Biochemist: The target is a DUF7053 domain-containing protein from Hypocreomycetidae: MSMFNTTAELQHKTPIPAGIPPSRGIELLRNHEFFIQCDPHMIKYELTATSSPEPTIPEERQQVATAPPKCYHVTDKVHALPAGLWDSDIKSTYEFIDIEKGVFVRIRSPMSTTMETIWQIQEAEDGSYELVEDIVIKCSRLLVGVVKNTCEAGWQGIHEKMVAKLQEA

The starting antibody Fv, numbered sequentially along each chain, is: VH: EVQLQQSGAELVKPGASVKLSCTASGFTDNDYQEHWVKQRPEQGLEWIGRIYLENGTIKYDPKFQGKATITADTSSNTAYLQLSSLTSEDTAVYYCARYFDDIYWGQGTTLTVSS VL: DIVLTQSQKFMSTSVGDRVSVTCKASQNINDFLAWYQQKPGQSPKALIYSTSIRSSGVPDRFTGSGSGTDFTLTISNVQSEDLAEYFCQQLYEHTLTFGGGTKLEIK

Backbone model:
Amino acid sequence: MSMFNTTAELQHKTPIPAGIPPSRGIELLRNHEFFIQCDPHMIKYELTATSSPEPTIPEERQQVATAPPKCYHVTDKVHALPAGLWDSDIKSTYEFIDIEKGVFVRIRSPMSTTMETIWQIQEAEDGSYELVEDIVIKCSRLLVGVVKNTCEAGWQGIHEKMVAKLQEA
Amino acid sequence: EVQLQQSGAELVKPGASVKLSCTASGFTDNDYQEHWVKQRPEQGLEWIGRIYLENGTIKYDPKFQGKATITADTSSNTAYLQLSSLTSEDTAVYYCARYFDDIYWGQGTTLTVSS
Amino acid sequence: DIVLTQSQKFMSTSVGDRVSVTCKASQNINDFLAWYQQKPGQSPKALIYSTSIRSSGVPDRFTGSGSGTDFTLTISNVQSEDLAEYFCQQLYEHTLTFGGGTKLEIK
């Protein structure tokens, strides 16, 4: 459990091209290994034992798990972080919980940093579909600027990879 | 109420070694870093190094490599700075600082190296 | 090593004034800069980290700004208790360094 209150909340939306059924988007979001590979800084990952206690989705997010959790250890090499506060290789635990319209993921990183994100395929008002991520960040105030900036700098590239994958025949 | 309590002032002879301590209270987690900083009159603040308690990794400023040894005992929430082969240049106030949700400083320990 | 230069060693001001303390890095350090206050006879106290994020309990009149190589600590509505030395620190490299300090005197 994180020792921090919610430090930041972010939301990003990307339109899904017409003709792609939402079920394909949901299936893609539940592809945990593809999800991990969308991170440009990832060096390696491996499936690991489910965290103890078993991961759950916070009640306030109002989502219901559709499958048991799966957990991974993921190593990233990041050079834009304050190197004096941690090592250049960042080891995190990814806790995935599939949900009706996509996936919930909790990433636990050094200095007690957590990111809890709901990724969903949602219908927009005009009847088209969107890829939506809703992020809750809990971290040290020493790191909040860096963590937010990293998310804001990288999200479009990640969404582009996902949309490109959906467009593959 | 996070508090860092440092050991008392030291008066030592050149060539000796000294071990300074910094005991933390109000912390319940080891996912933080303890830093050591030297301050001499008119020369400002010099970073010596740090230990990351979660994994035990240590970094030093090259100027202090071989001079300083940082250790910690997580069971007592105490970090240590050992200084060897003391000279008059080691006369200073030494601070511990904990980098966690915020940056917390100890009260400082005055070390005097005098013949 | 990254050198942090605080070009003003001393500054003098009056209660109610606005002052700016500058810090220049010898290379780009992104936003990885902290500011500390040290009152006479006391240990340093963190004011600002990540260029602009105030430490817990630090009054709104302390603000930080800048990026890259040029950074500023601004103290608005200076109070008598702001008599102190102010240091910047970079956290960009594995070896951390401090600026030389700026002593703020209040008339």

Structural biologist: Nothing here is measured; all structures and outcomes are computed predictions.

Biochemist: Rate heavy K59G + heavy D101E + light S50A as positive, negative or null for affinity.

Structural biologist: Strongly negative, the prediction says. Originally, heavy D101 forms a salt bridge with target R141, light S50 hydrogen-bonds to target L142's backbone, and heavy K59 grazes target D87. The mutant cannot be placed reliably, so the cause is unclear.

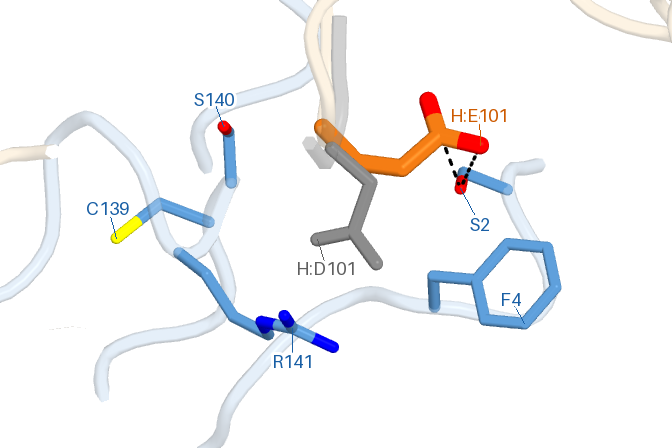
Heavy D101E near target F4, S140 and R141, with the old side chain gray, the new orange and target residues blue. Dashes in these pictures mark polar contacts in a single prediction; a bond that most other predictions lack is treated as absent in the text.

Biochemist: Is heavy T28M + H35S + Y52W a gain, a loss or neutral?

Structural biologist: A predicted loss. Heavy Y52 hydrogen-bonds to target M111's backbone, while the other two contribute little contact. Tryptophan lacks tyrosine's hydroxyl, which may matter, but the new arrangement is uncertain.

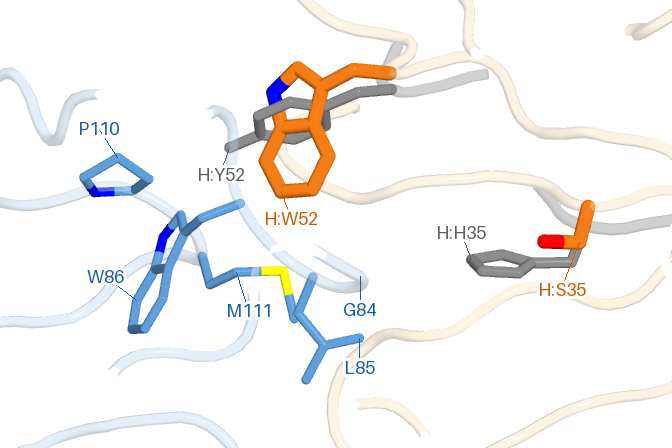
Heavy Y52W + H35S beside target G84, W86 and M111.

Biochemist: Should I expect heavy D102N to leave binding intact, or alter it?

Structural biologist: Expect it to get much worse, with no dependable docking. Heavy D102 pairs with target R141. Asparagine keeps the size but drops the charge, suggesting this salt bridge matters here.

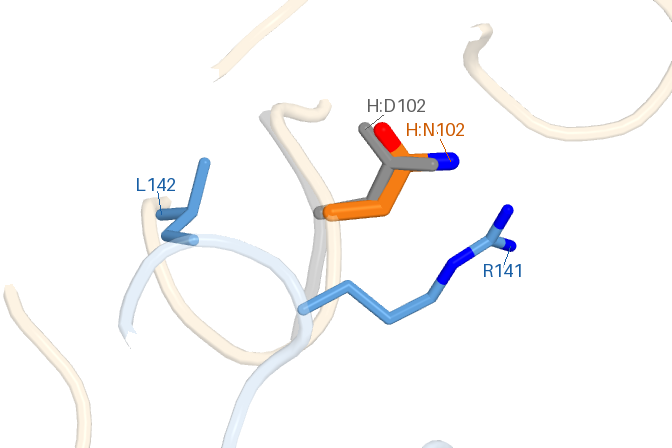
Heavy D102N with target R141 and L142.

Biochemist: Rank heavy D29Y + heavy F100S + light Y49W against the current lead.

Structural biologist: The lead, still the starting design, is predicted to bind far more strongly. Heavy D29 rests on target M3, heavy F100 on target M3 and F4, and light Y49 on target R141 and L142. Serine probably sacrifices hydrophobic packing, though no single change can be blamed.

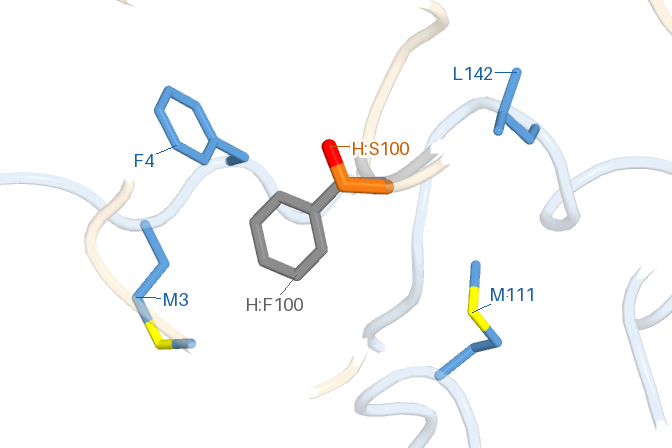
Heavy F100S near target M3, F4 and M111.

Biochemist: Would light N30F bind less well than the current lead?

Structural biologist: Yes, as modelled. Light N30 only brushes target A80, and phenylalanine finds no steady partner. A backbone hydrogen bond between light E93 and target G84 also disappears, so the cost may be indirect.

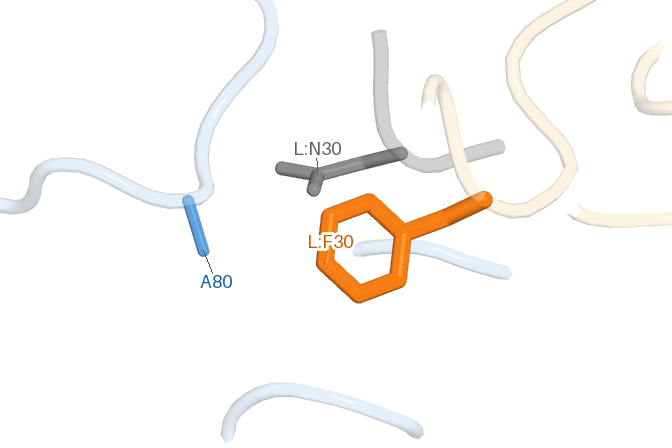
Light N30F beside target A80.

Biochemist: Does heavy D31H + light S50A + light I53E make the binder less sticky?

Structural biologist: Yes, much less in the prediction, with no clear binding mode. Heavy D31 hydrogen-bonds to target M111 and S112, light S50 bonds to target L142, and light I53 lies against target V144. The changes plausibly disrupt those bonds and put charge against a hydrophobic side chain.

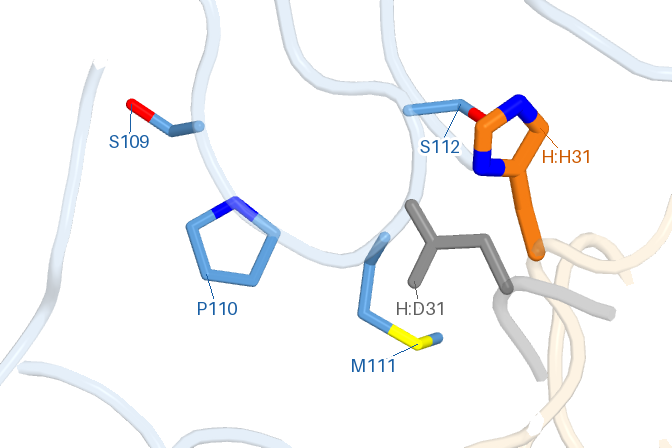
Heavy D31H with target P110, M111 and S112.

Biochemist: How do you rate heavy Q33W + D101S for affinity?

Structural biologist: Negative, by the prediction. Heavy Q33 hydrogen-bonds to target L85's backbone, where tryptophan may crowd, and serine cannot reproduce heavy D101's salt bridge to target R141. Without a trustworthy mutant structure, either remains possible.

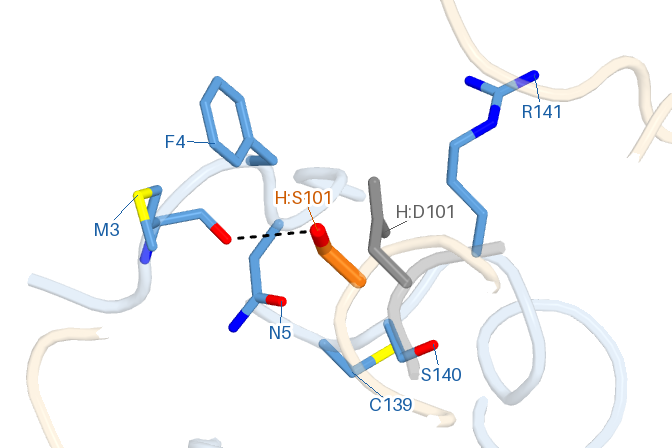
Heavy D101S near target F4, S140 and R141.

Biochemist: Label heavy Y99F + light H94A as gain, loss or neutral.

Structural biologist: Neutral in the model, so the lead stays. Phenylalanine preserves the packing against target L85 and L142, suggesting the hydroxyl is dispensable, while alanine loosens contact with target A83. Elsewhere, heavy D31 gains contact with target P110, and light E93 loses its bond to target G84.

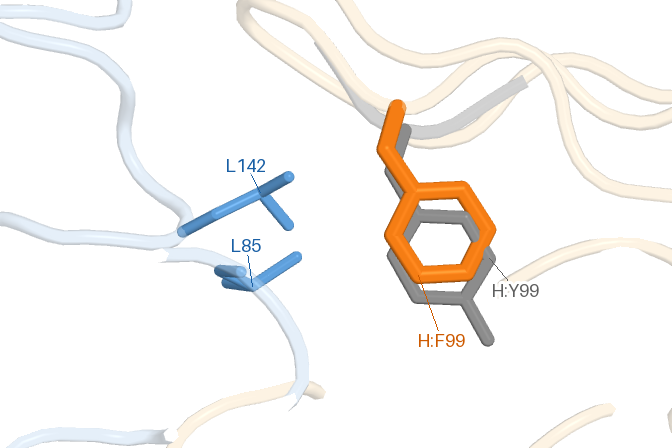
Heavy Y99F with target L85 and L142.

Biochemist: Should heavy Y99L + light I53A preserve binding or shift it?

Structural biologist: The expected shift is for the worse. Both side chains shrink, perhaps covering less of target L85, L142 and V144, although their new contacts are unresolved.

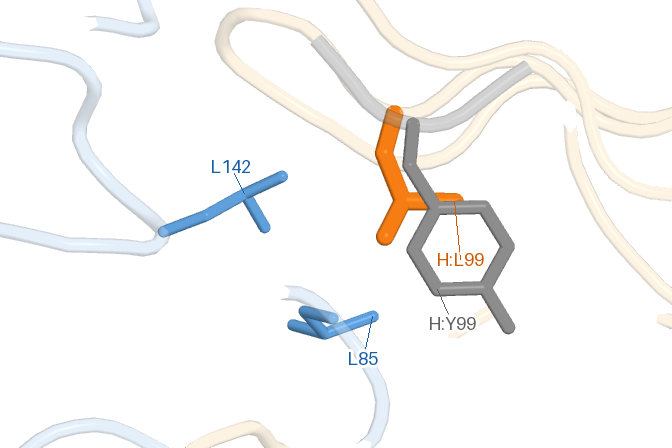
Heavy Y99L beside target L85 and L142.

Biochemist: Which binds more strongly, heavy Y32R + light I53W + light Y92F or the current lead?

Structural biologist: The lead, by a wide predicted margin. Heavy Y32 skims target M111, light Y92 skims target L81 and A83, and light I53 sits on target V144. Added charge or bulk might fit poorly there, but the mutant's placement is too uncertain to tell.

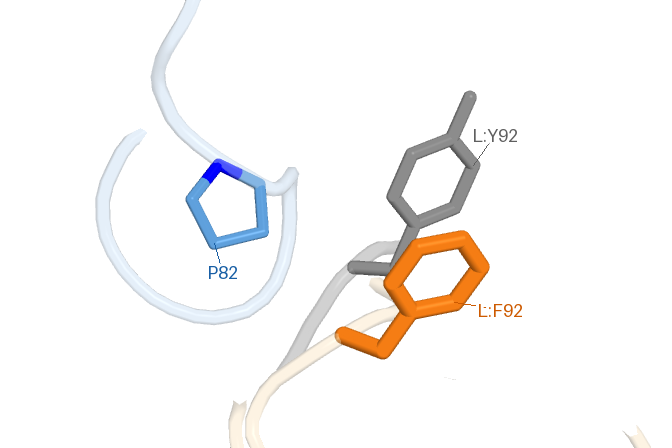
Light Y92F near target P82.

Biochemist: Would light Y49R bind less well?

Structural biologist: Yes, far less well, the model suggests, and it finds no convincing fit. This framework tyrosine lies against target R141 and L142. Arginine removes the ring and probably brings like charges together.

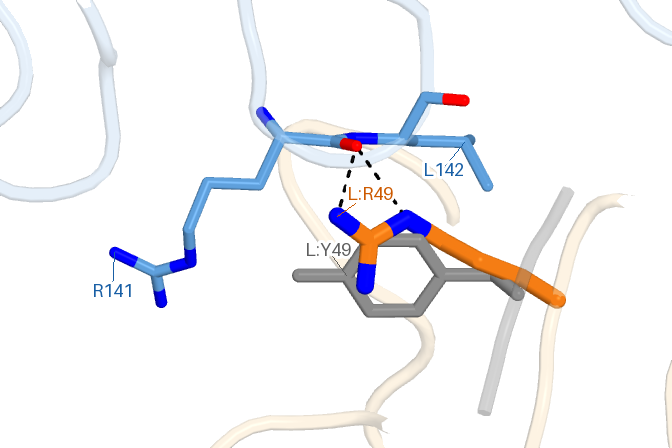
Light Y49R with target R141 and L142.

Biochemist: With heavy F100Y + D101E, does the binder become less sticky?

Structural biologist: No, it is predicted to be stickier, and becomes the current lead. Heavy Y100 trades packing on target M3 and F4 for packing and a hydrogen bond at target S112. Heavy E101 gives up the salt bridge, instead bonding through its backbone to target S140 and R141. Heavy R50 and K59 gain bonds to the backbone of target G84 and W86, respectively. The added hydroxyl may suit the polar serine, but the two changes cannot be separated, and heavy D101E also appears in an earlier losing mutant.

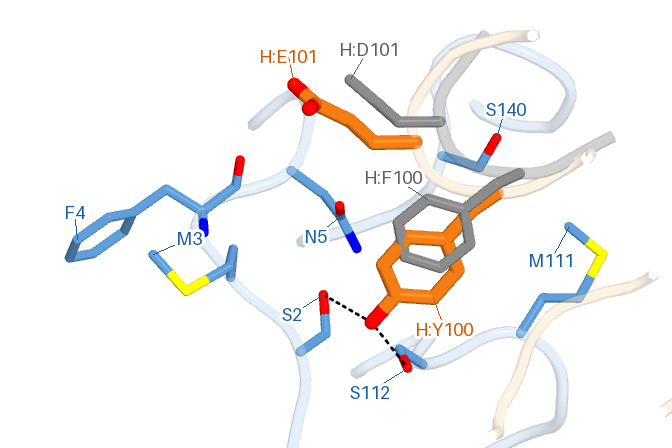
Heavy F100Y + D101E among target F4, S112 and S140.

Biochemist: Is heavy T57Y + Y99V positive, negative or null on that background?

Structural biologist: Very negative for computed affinity. In the lead, heavy T57 contacts target D87, and heavy Y99 spans target L85 and L142. Valine may be too short, or tyrosine too large; there is no reliable structure to decide.

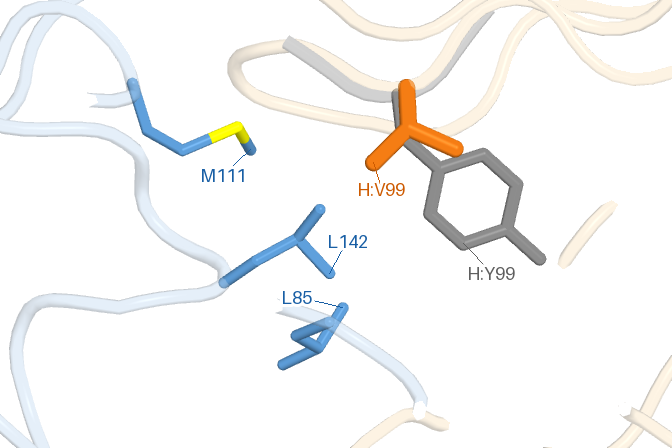
Heavy Y99V near target L85, M111 and L142.

Biochemist: Gain, loss or neutral for heavy Y99W + light S50Y + light Y92D?

Structural biologist: A predicted gain, and all three carry forward. Heavy W99 keeps target L85 and L142 and also reaches M111. Light Y50 exchanges serine's bond to target L142 for packing on target G145 and V146 and a hydrogen bond to N149. Light D92 extends its backbone bonding from target A83 to G84, while heavy K59 and light H94 gain polar contacts with target D87. Larger rings plausibly cover this hydrophobic surface better, though the credit belongs to the combination.

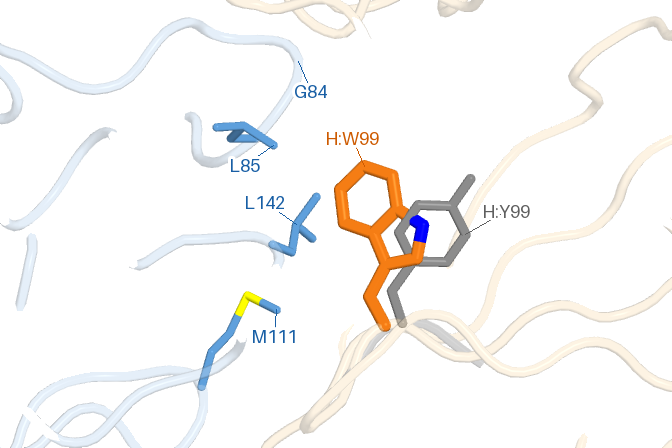
Heavy Y99W with target L85, M111 and L142.

Biochemist: Should I expect light L96I to leave binding intact?

Structural biologist: Expect a large drop, so leucine stays. Both isomers touch target G84, but heavy W99 loses target M111, light F32 loses target L85, and the backbone bond to target G84 passes from light D92 to E93. Branching nearer the backbone may displace the neighbors.

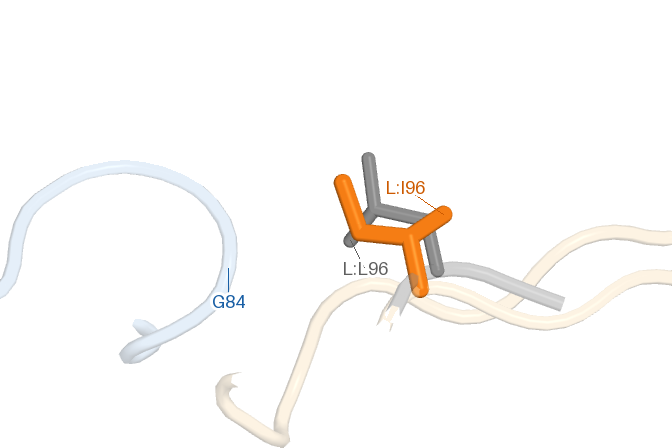
Light L96I beside target G84.

Biochemist: Rank light F32V against the current lead.

Structural biologist: The mutant appears stronger in the model and takes the lead. Valine keeps target P82 and L85 but releases V146. Meanwhile, heavy I103 gains packing on target L142, and light S56 hydrogen-bonds to target R141. A smaller side chain may let the surfaces settle together.

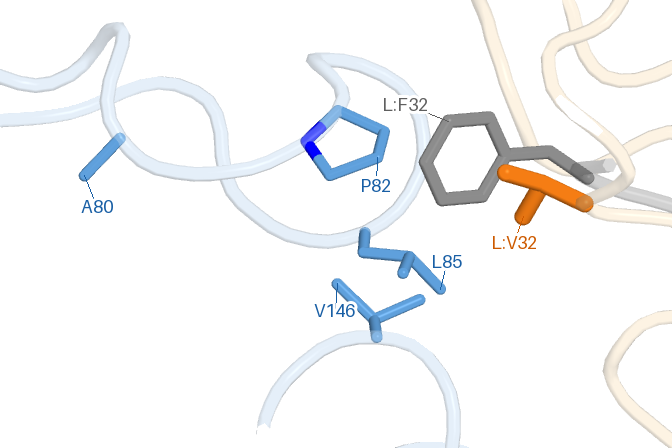
Light F32V near target P82, L85 and V146.

Biochemist: Would light L91H + L96T bind less well than that lead?

Structural biologist: Yes, far less well by prediction, with no settled orientation. The leucines rest on target L85 and G84, respectively, and polar replacements probably suit those close nonpolar contacts poorly.

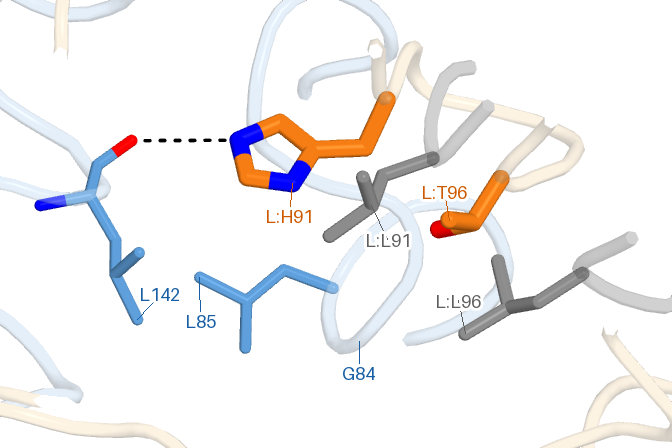
Light L91H + L96T with target G84, L85 and L142.

Biochemist: Which design comes out best overall?

Structural biologist: The one carrying heavy Y99W + F100Y + D101E and light F32V + S50Y + Y92D. It has a confidently modelled interface and is predicted to be far better than the start: VH: EVQLQQSGAELVKPGASVKLSCTASGFTDNDYQEHWVKQRPEQGLEWIGRIYLENGTIKYDPKFQGKATITADTSSNTAYLQLSSLTSEDTAVYYCARWYEDIYWGQGTTLTVSS VL: DIVLTQSQKFMSTSVGDRVSVTCKASQNINDVLAWYQQKPGQSPKALIYYTSIRSSGVPDRFTGSGSGTDFTLTISNVQSEDLAEYFCQQLDEHTLTFGGGTKLEIK

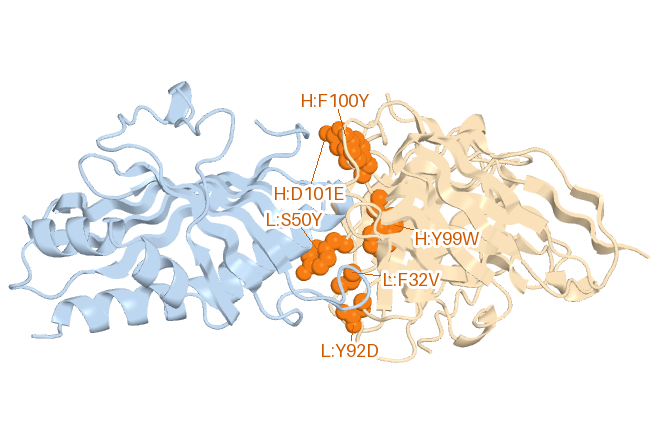
The whole final complex, with the target pale blue, the binder pale orange and side chains differing from the start as orange spheres.

Biochemist: What does this target want from a binder?

Structural biologist: The predictions favor hydrophobic cover for target L85, M111 and the helical stretch from L142 to V146. That means aromatics at heavy 99 and light 49 and 50, compact valine at light 32, isoleucine at light 53, and leucines at light 91 and 96.

Around that core, they favor hydrogen bonds to the target's backbone from heavy D31 and Q33 and light D92's main chain, heavy Y100 with E101 near target F4 and S140, and heavy R50 opposite target D87.

They disfavor arginine at light 49, phenylalanine at light 30, isoleucine at light 96 and, at least in the starting design, neutralizing heavy D102. Smaller aliphatics at heavy 99 and polar residues at light 91 and 96 also look unfavorable, though that evidence comes only from combined changes.